Interviewer: The surface our nanobody covers lies on the FAD assembly factor SdhE from Cardiobacteriaceae: its first helix, the following loop and a nearby patch from further along the chain.

The target is: MNPRLAWLSRRGIKELDIVLQSYLQDDYADAPPAEQQAFASLLEYQDPDILDRLFHGVEDSNAQIAALVVRLRGR

The starting nanobody is: EVQLVESGGRLVRTGGSLRLSCAASGRDFIIVRMGWFRQAPGKEREVVAAINLGDGETWHADFVKGRFTISRDNAKNTVYLQMNSLKPEDTAVYYCAARARDLRTGYLTEYWGQGTQVTVSS

Predicted complex (target, then binder):
Amino acid sequence: MNPRLAWLSRRGIKELDIVLQSYLQDDYADAPPAEQQAFASLLEYQDPDILDRLFHGVEDSNAQIAALVVRLRGR
Amino acid sequence: EVQLVESGGRLVRTGGSLRLSCAASGRDFIIVRMGWFRQAPGKEREVVAAINLGDGETWHADFVKGRFTISRDNAKNTVYLQMNSLKPEDTAVYYCAARARDLRTGYLTEYWGQGTQVTVSS
């Protein structure tokens, strides 16, 4: 799981790479299981959808992903 | 799109060395990351090593650290996996993978090679 997330977290878009990789490095291991699952699910999104949630104010309909996004925005 | 062709898998003895190659070809893409995965019979495919094509940063799984090294040829879209101190547990099909951005759509898509068999005998 963690090696797969490390593989997925590099997107080649600077603002995404900073947020996703720093979360995986600094916060993921200590996060609750529901948040860990939300992060894994978020990494399966296409980059425009991740960018919309992180930087363009779009709310995710999944409550756990929405909560994770709030935490990611604060980084 | 992107085609990945692995080569170099063969039978080697325990303690031996082997170098795998993966050549990427295609058009209308930018490769962001390439890596090696492996799958032993009855097991799930697992990440072995990865390299970012932008900055050259590498990552290696703990179970191969110190024994395997991923590298690239800057003049070609080719990555390598140098495998040293091979053990029977390293027996698997090794797959090259790439994550590449399609220049027409902007989407990041994952591509896979056909796999190359590595067998380590005792």

Numbering each chain sequentially, without an antibody scheme, how do they meet?

Designer: Every structure and binding outcome here is computed, not measured. Target W7 sits among binder R33, F37, A50, A97 and R99, and hydrogen-bonds to binder E110. Binder D55, R101 and E110 form salt bridges with target R10, D47 and R4, respectively. This design is our first incumbent, the running best from which each candidate is made.

Interviewer: Evaluate M34->I in CDR1 with R101->E, L108->D and E110->F in CDR3.

Designer: Predicted affinity decreases sharply. Binder R101 pairs with target D47, L108 lies against target R11, and E110 engages target R4 and W7; M34 only grazes the target. No reliable pose emerges for the candidate. Reversing the charge facing target D47 plausibly hurts, but no single mutation can be blamed.

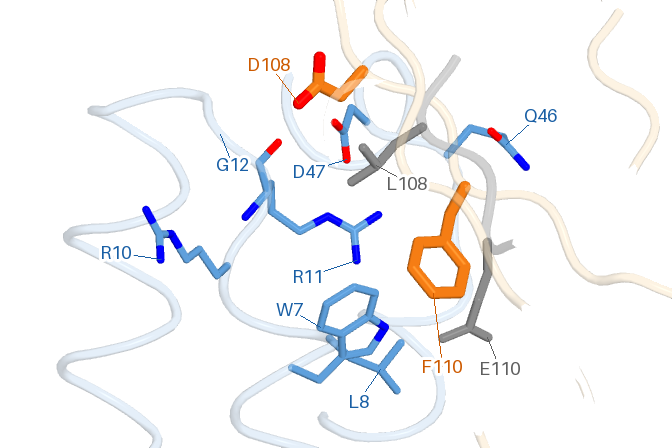
L108->D and E110->F near target W7, R11 and Q46, with old side chains gray, new ones orange and target residues blue. Throughout, dashed lines are the polar contacts of just the one model drawn; the text follows the consensus of the predictions, so the two can differ.

Interviewer: Would T58->S in CDR2 make binding worse or better?

Designer: Neither, by prediction. Neither side chain keeps a steady contact with the target, so the lost methyl group seems unimportant. The incumbent stays.

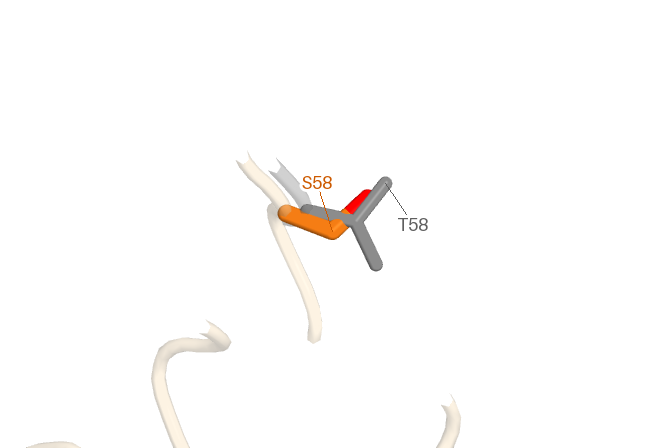
T58->S, with no target residue close enough to draw.

Interviewer: Classify binding after V32->N and R33->E in CDR1, N52->Q in CDR2, and E110->F: increased, decreased or unchanged?

Designer: Greatly decreased, in the model. Binder R33 hydrogen-bonds to the backbone of target A6 and W7, N52 rests against target R10, and E110 holds target R4 and W7, while V32 makes only glancing contact. The candidate has no dependable placement, so the damage cannot be apportioned.

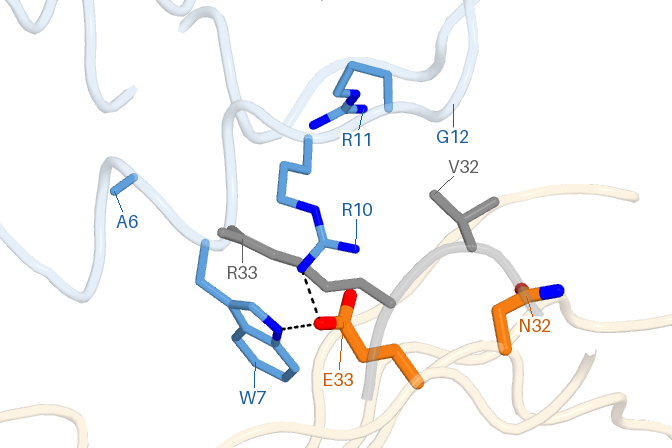
R33->E and V32->N near target A6, W7 and R10.

Interviewer: Could E57->D and W59->F, both in CDR2, give a tighter hold?

Designer: No, the predicted hold stays similar. D57 forms a salt bridge with target R10 that E57 lacks, and F59 keeps tryptophan's contact with target P3 while adding target A6. The extra contacts bring no clear benefit, and neither mutation is kept.

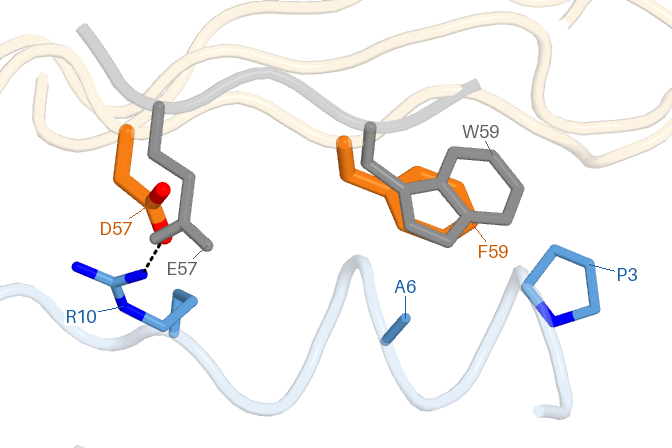
W59->F and E57->D with target P3, A6 and R10.

Interviewer: After F29->S in CDR1 with W59->F, does the nanobody bind more or less avidly?

Designer: Apparently neither; modelled binding looks unchanged. Binder position 29 has no steady target contact either way, and F59 again reaches target P3 and A6. The smaller ring seems tolerated, but the starting design remains the incumbent.

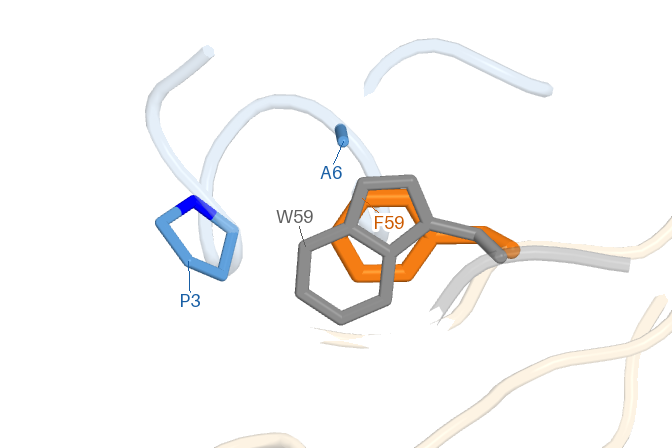
W59->F beside target P3 and A6.

Interviewer: What happens to affinity with D55->F in CDR2 and A98->L, R101->Q and L108->Q in CDR3?

Designer: Computed affinity falls steeply. The mutations remove the charges that pair with target R10 and D47, make the leucine against target R11 polar, and enlarge an alanine that skims target W7. Any of these could matter; the new complex is too uncertain to tell.

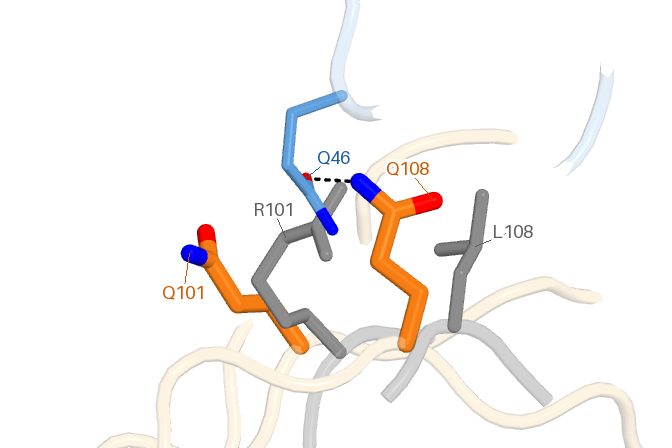
L108->Q and R101->Q near target Q46, with the old binder laid onto the new pose.

Interviewer: Hypothetically, would R33->V with W59->F make this binder worse or better?

Designer: Better, as predicted, and this becomes the incumbent. V33 gives up arginine's backbone hydrogen bonds but still nestles against target W7 and R10, while F59 covers target P3 and A6. Elsewhere, binder V32 gains contact with target R11, and binder R99 touches target L8 and hydrogen-bonds to its backbone. Binder N52's packing and D55's salt bridge with target R10 disappear. Since W59->F brings no gain in its earlier pairings, valine is the likelier cause, perhaps because a compact, uncharged group suits this arginine-rich surface.

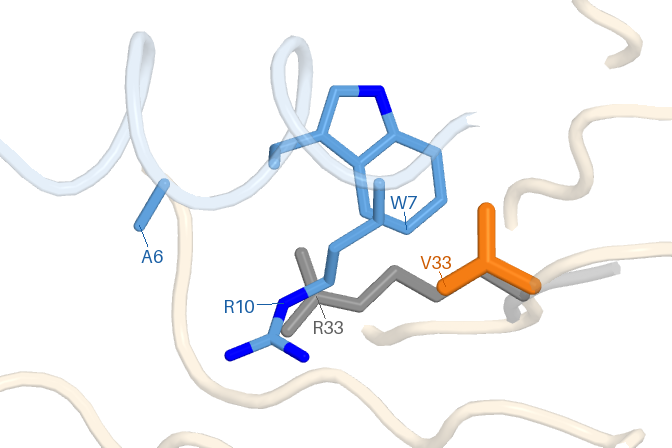
R33->V beside target A6, W7 and R10.

Interviewer: Is binding increased, decreased or unchanged by E57->T with Y107->D in CDR3?

Designer: Decreased, the prediction says. In this incumbent, E57 has a salt bridge with target R10, which threonine replaces with a hydrogen bond. Y107 lies against target Q46 and P48, whereas aspartate hardly reaches the former. Either loss might outweigh the packing that binder N52 and E110 gain.

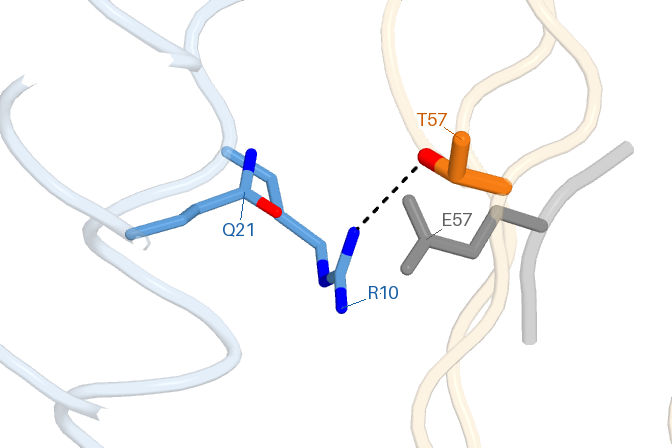
E57->T with target R10 and Q21.

Interviewer: Could R99->F in CDR3 tighten the hold?

Designer: No, a far looser hold is expected. R99 leans on target W7 and L8 and hydrogen-bonds to the backbone of target L8 and R10. Phenylalanine's side chain cannot donate those bonds, and no convincing pose remains. They appear to matter more than any repulsion between binder R99 and nearby target R11.

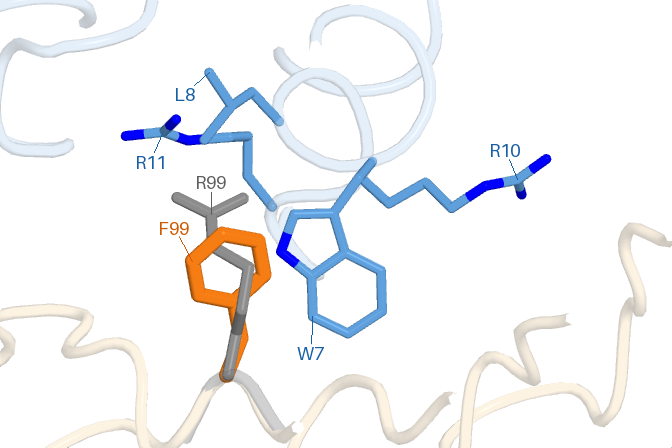
R99->F among target W7, L8, R10 and R11.

Interviewer: After E57->D alone, does it bind more or less avidly?

Designer: More avidly, it seems from the model, and D57 joins the incumbent. Both acids form a salt bridge with target R10, but now binder N52 also packs against that arginine, and binder E110 against target W7. The shorter side chain may let the surfaces settle closer. Its earlier pairing with W59->F shows no gain, so the benefit may depend on binder V33.

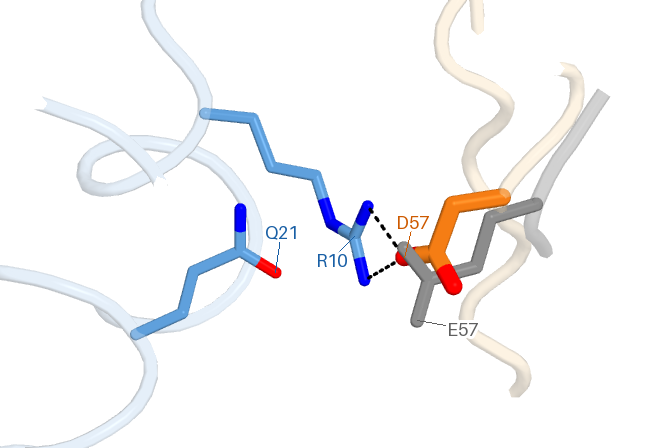
E57->D with target R10 and Q21.

Interviewer: Evaluate the effect of L103->G in CDR3.

Designer: There is no discernible effect on predicted affinity. Neither leucine nor glycine engages the target steadily, and the mutation is not carried forward.

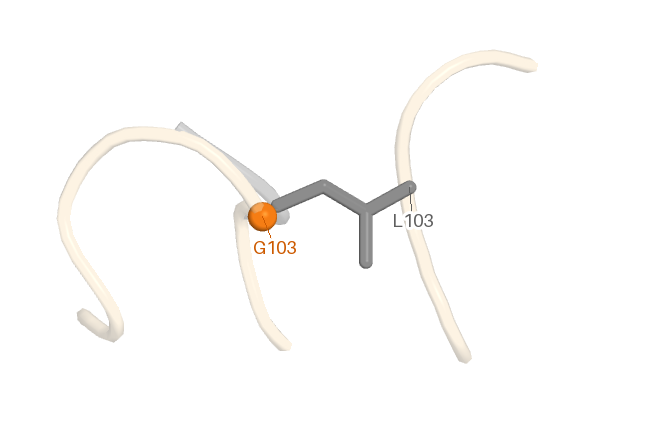
L103->G, with no target residue near enough to show.

Interviewer: Would V33->Q with N52->Y be worse or better?

Designer: Worse, in predicted binding. Q33 keeps contact with target W7 and bonds to its backbone, but loses valine's contact with target R10. Y52 lies against target R10 and G12, without asparagine's hydrogen bonds to target R10 and D17. Binder V32, F59 and E110 also lose packing, suggesting that the larger pair disturbs the surrounding fit.

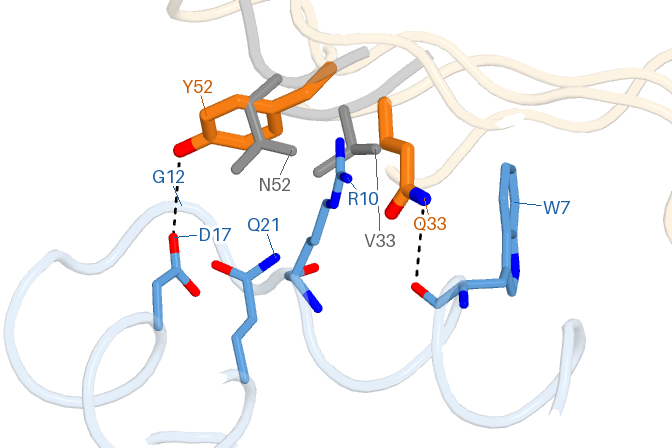
N52->Y and V33->Q near target W7, R10, G12 and D17.

Interviewer: Classify the effect of A50->M and F59->Y in CDR2 with A97->Y and A98->V in CDR3.

Designer: Modelled binding is much decreased. Binder A50 and A97 sit against target W7, which A98 just brushes, and F59 covers target M1, P3 and A6. Bulkier residues may crowd the tryptophan out, though without a trustworthy pose that remains an inference.

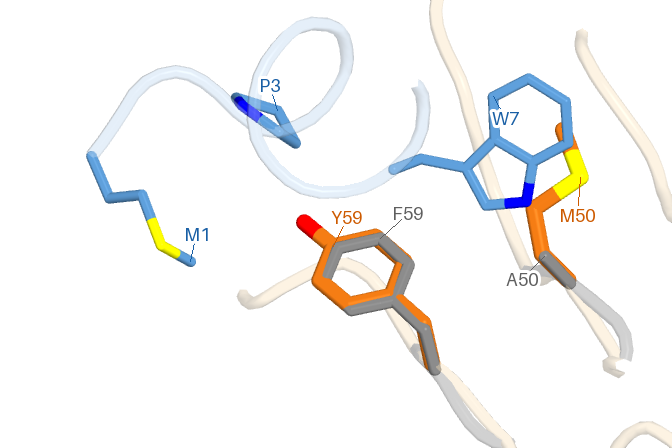
F59->Y and A50->M near target M1, P3 and W7, with the old binder laid onto the new pose.

Interviewer: Could R99->E with E110->F give a tighter hold?

Designer: No, the computed hold is much looser, with no settled pose. R99 hydrogen-bonds to the backbone of target W7, L8 and R10, while E110 both touches and hydrogen-bonds to target W7. Glutamate, like phenylalanine, cannot replace arginine as a donor, although E110->F may contribute too.

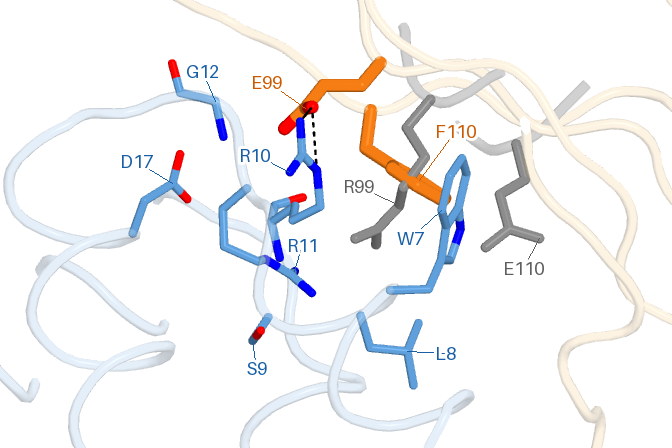
R99->E and E110->F around target W7, L8, R10 and R11.

Interviewer: With D28->T, F29->S and I30->S in CDR1, plus T58->S, is binding more or less avid?

Designer: More avid, the prediction suggests, and all four enter the incumbent. The CDR1 positions make no steady target contact before or after, and binder position 58 only grazes target R10. In the framework, binder V47 gains contact with target W7 and binder A61 with target P3, while binder N52 loses packing against target R10. The mutated residues' own contacts don't explain the gain.

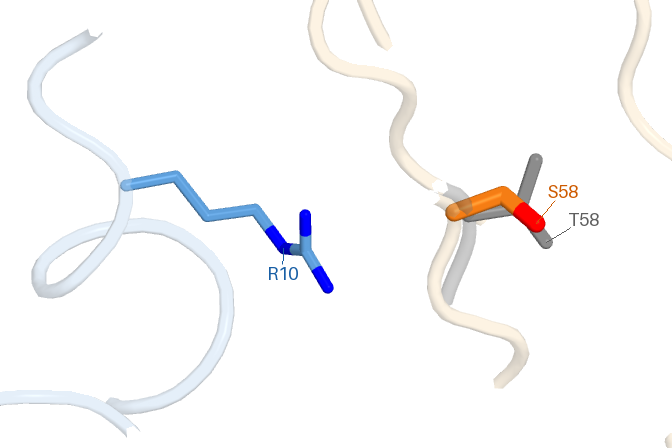
T58->S near target R10.

Interviewer: What does N52->Q alone do to affinity?

Designer: Predicted affinity decreases. Asparagine hydrogen-bonds to target R10 and D17; glutamine merely rests against that arginine, and binder V33 loses its contact there. The amide is the same but one carbon further out, so, as with tyrosine, the longer reach seems a poor match.

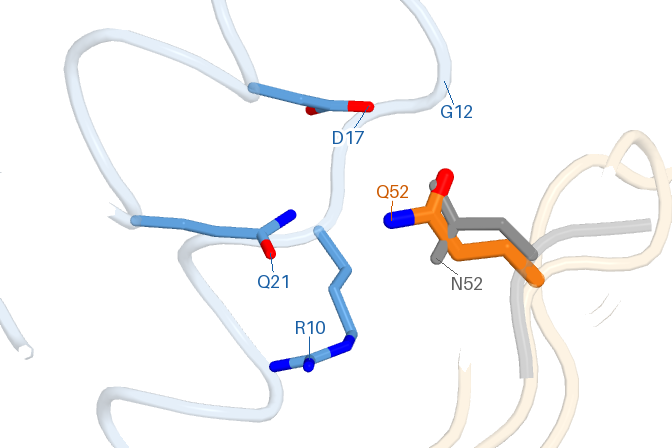
N52->Q with target R10, G12, D17 and Q21.

Interviewer: Would V32->W and G35->A in CDR1, with R101->Q and G106->A in CDR3, make binding worse or better?

Designer: Far worse, by prediction, leaving no credible placement. V32 touches target G12, while G35 skirts target W7 and G106 skirts target D47 and P48, so added bulk could clash. R101 bonds to target R11's backbone, lies against target I13 and pairs with target D47. Every candidate replacing it fares badly, but none replaces it alone.

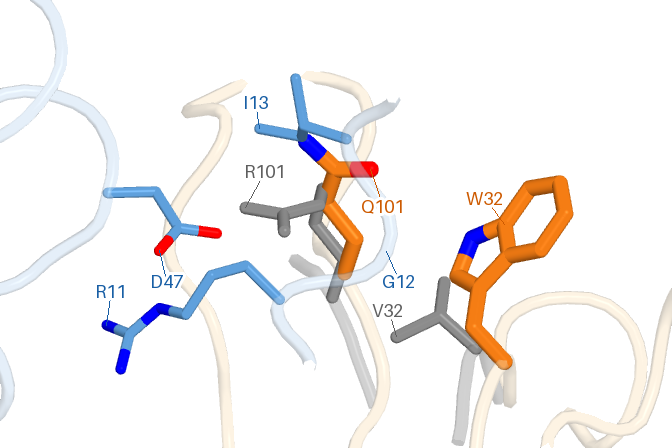
R101->Q and V32->W near target R11, G12, I13 and D47.

Interviewer: Classify binding after F59->Y with E110->A.

Designer: Essentially unchanged in the model, so the incumbent stays. Tyrosine covers target M1, P3 and A6 as phenylalanine does. Alanine loses glutamate's hydrogen bond and packing with target W7. Binder D55 gains a salt bridge with target K14, and binder A61 leaves target P3. E110 may be dispensable, or its loss may be offset.

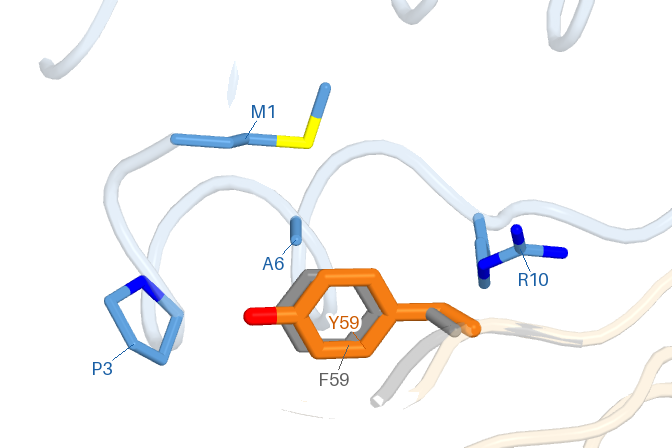
F59->Y beside target M1, P3, A6 and R10.

Interviewer: Which design comes out best overall?

Designer: The one carrying D28->T, F29->S, I30->S, R33->V, E57->D, T58->S and W59->F. Its predicted binding is far better than the starting design's, and its interface is modelled with confidence.

Its sequence is: EVQLVESGGRLVRTGGSLRLSCAASGRTSSIVVMGWFRQAPGKEREVVAAINLGDGDSFHADFVKGRFTISRDNAKNTVYLQMNSLKPEDTAVYYCAARARDLRTGYLTEYWGQGTQVTVSS

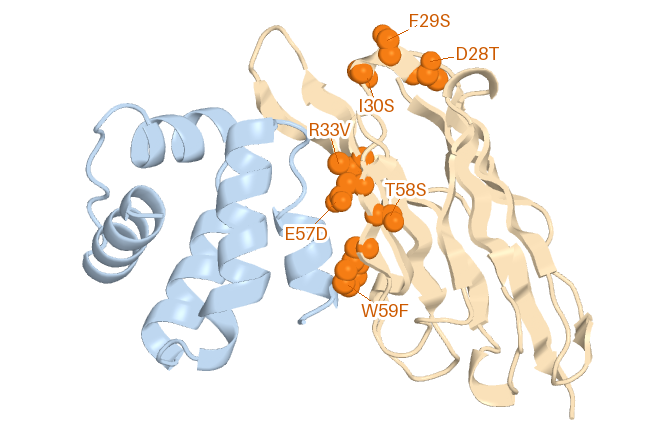
The whole final complex, with the target pale blue, the binder pale orange and side chains that differ from the start as orange spheres.

Interviewer: What does this target want from a binder?

Designer: The predictions favor a snug, nonpolar seat for target W7, built from binder V33, F37, V47, A50 and A97, with an aromatic ring at binder position 59 over target P3. Around target R10 they favor short polar side chains: aspartate at binder 57 for the salt bridge, and asparagine at binder 52, which also reaches target D17.

In CDR3 they favor arginine at 99 to donate hydrogen bonds to the target backbone. Binder R101 facing target D47, Y107 against target Q46 and P48, and L108 against target R11 also look worth keeping, though that evidence comes from combined mutations. Binder 103 is tolerant, and binder 110 accepts alanine alongside Y59.

They disfavor lengthening binder N52 or taking away R99's hydrogen-bond donors and, less certainly, adding bulk around target W7 or removing the positive charge opposite target D47.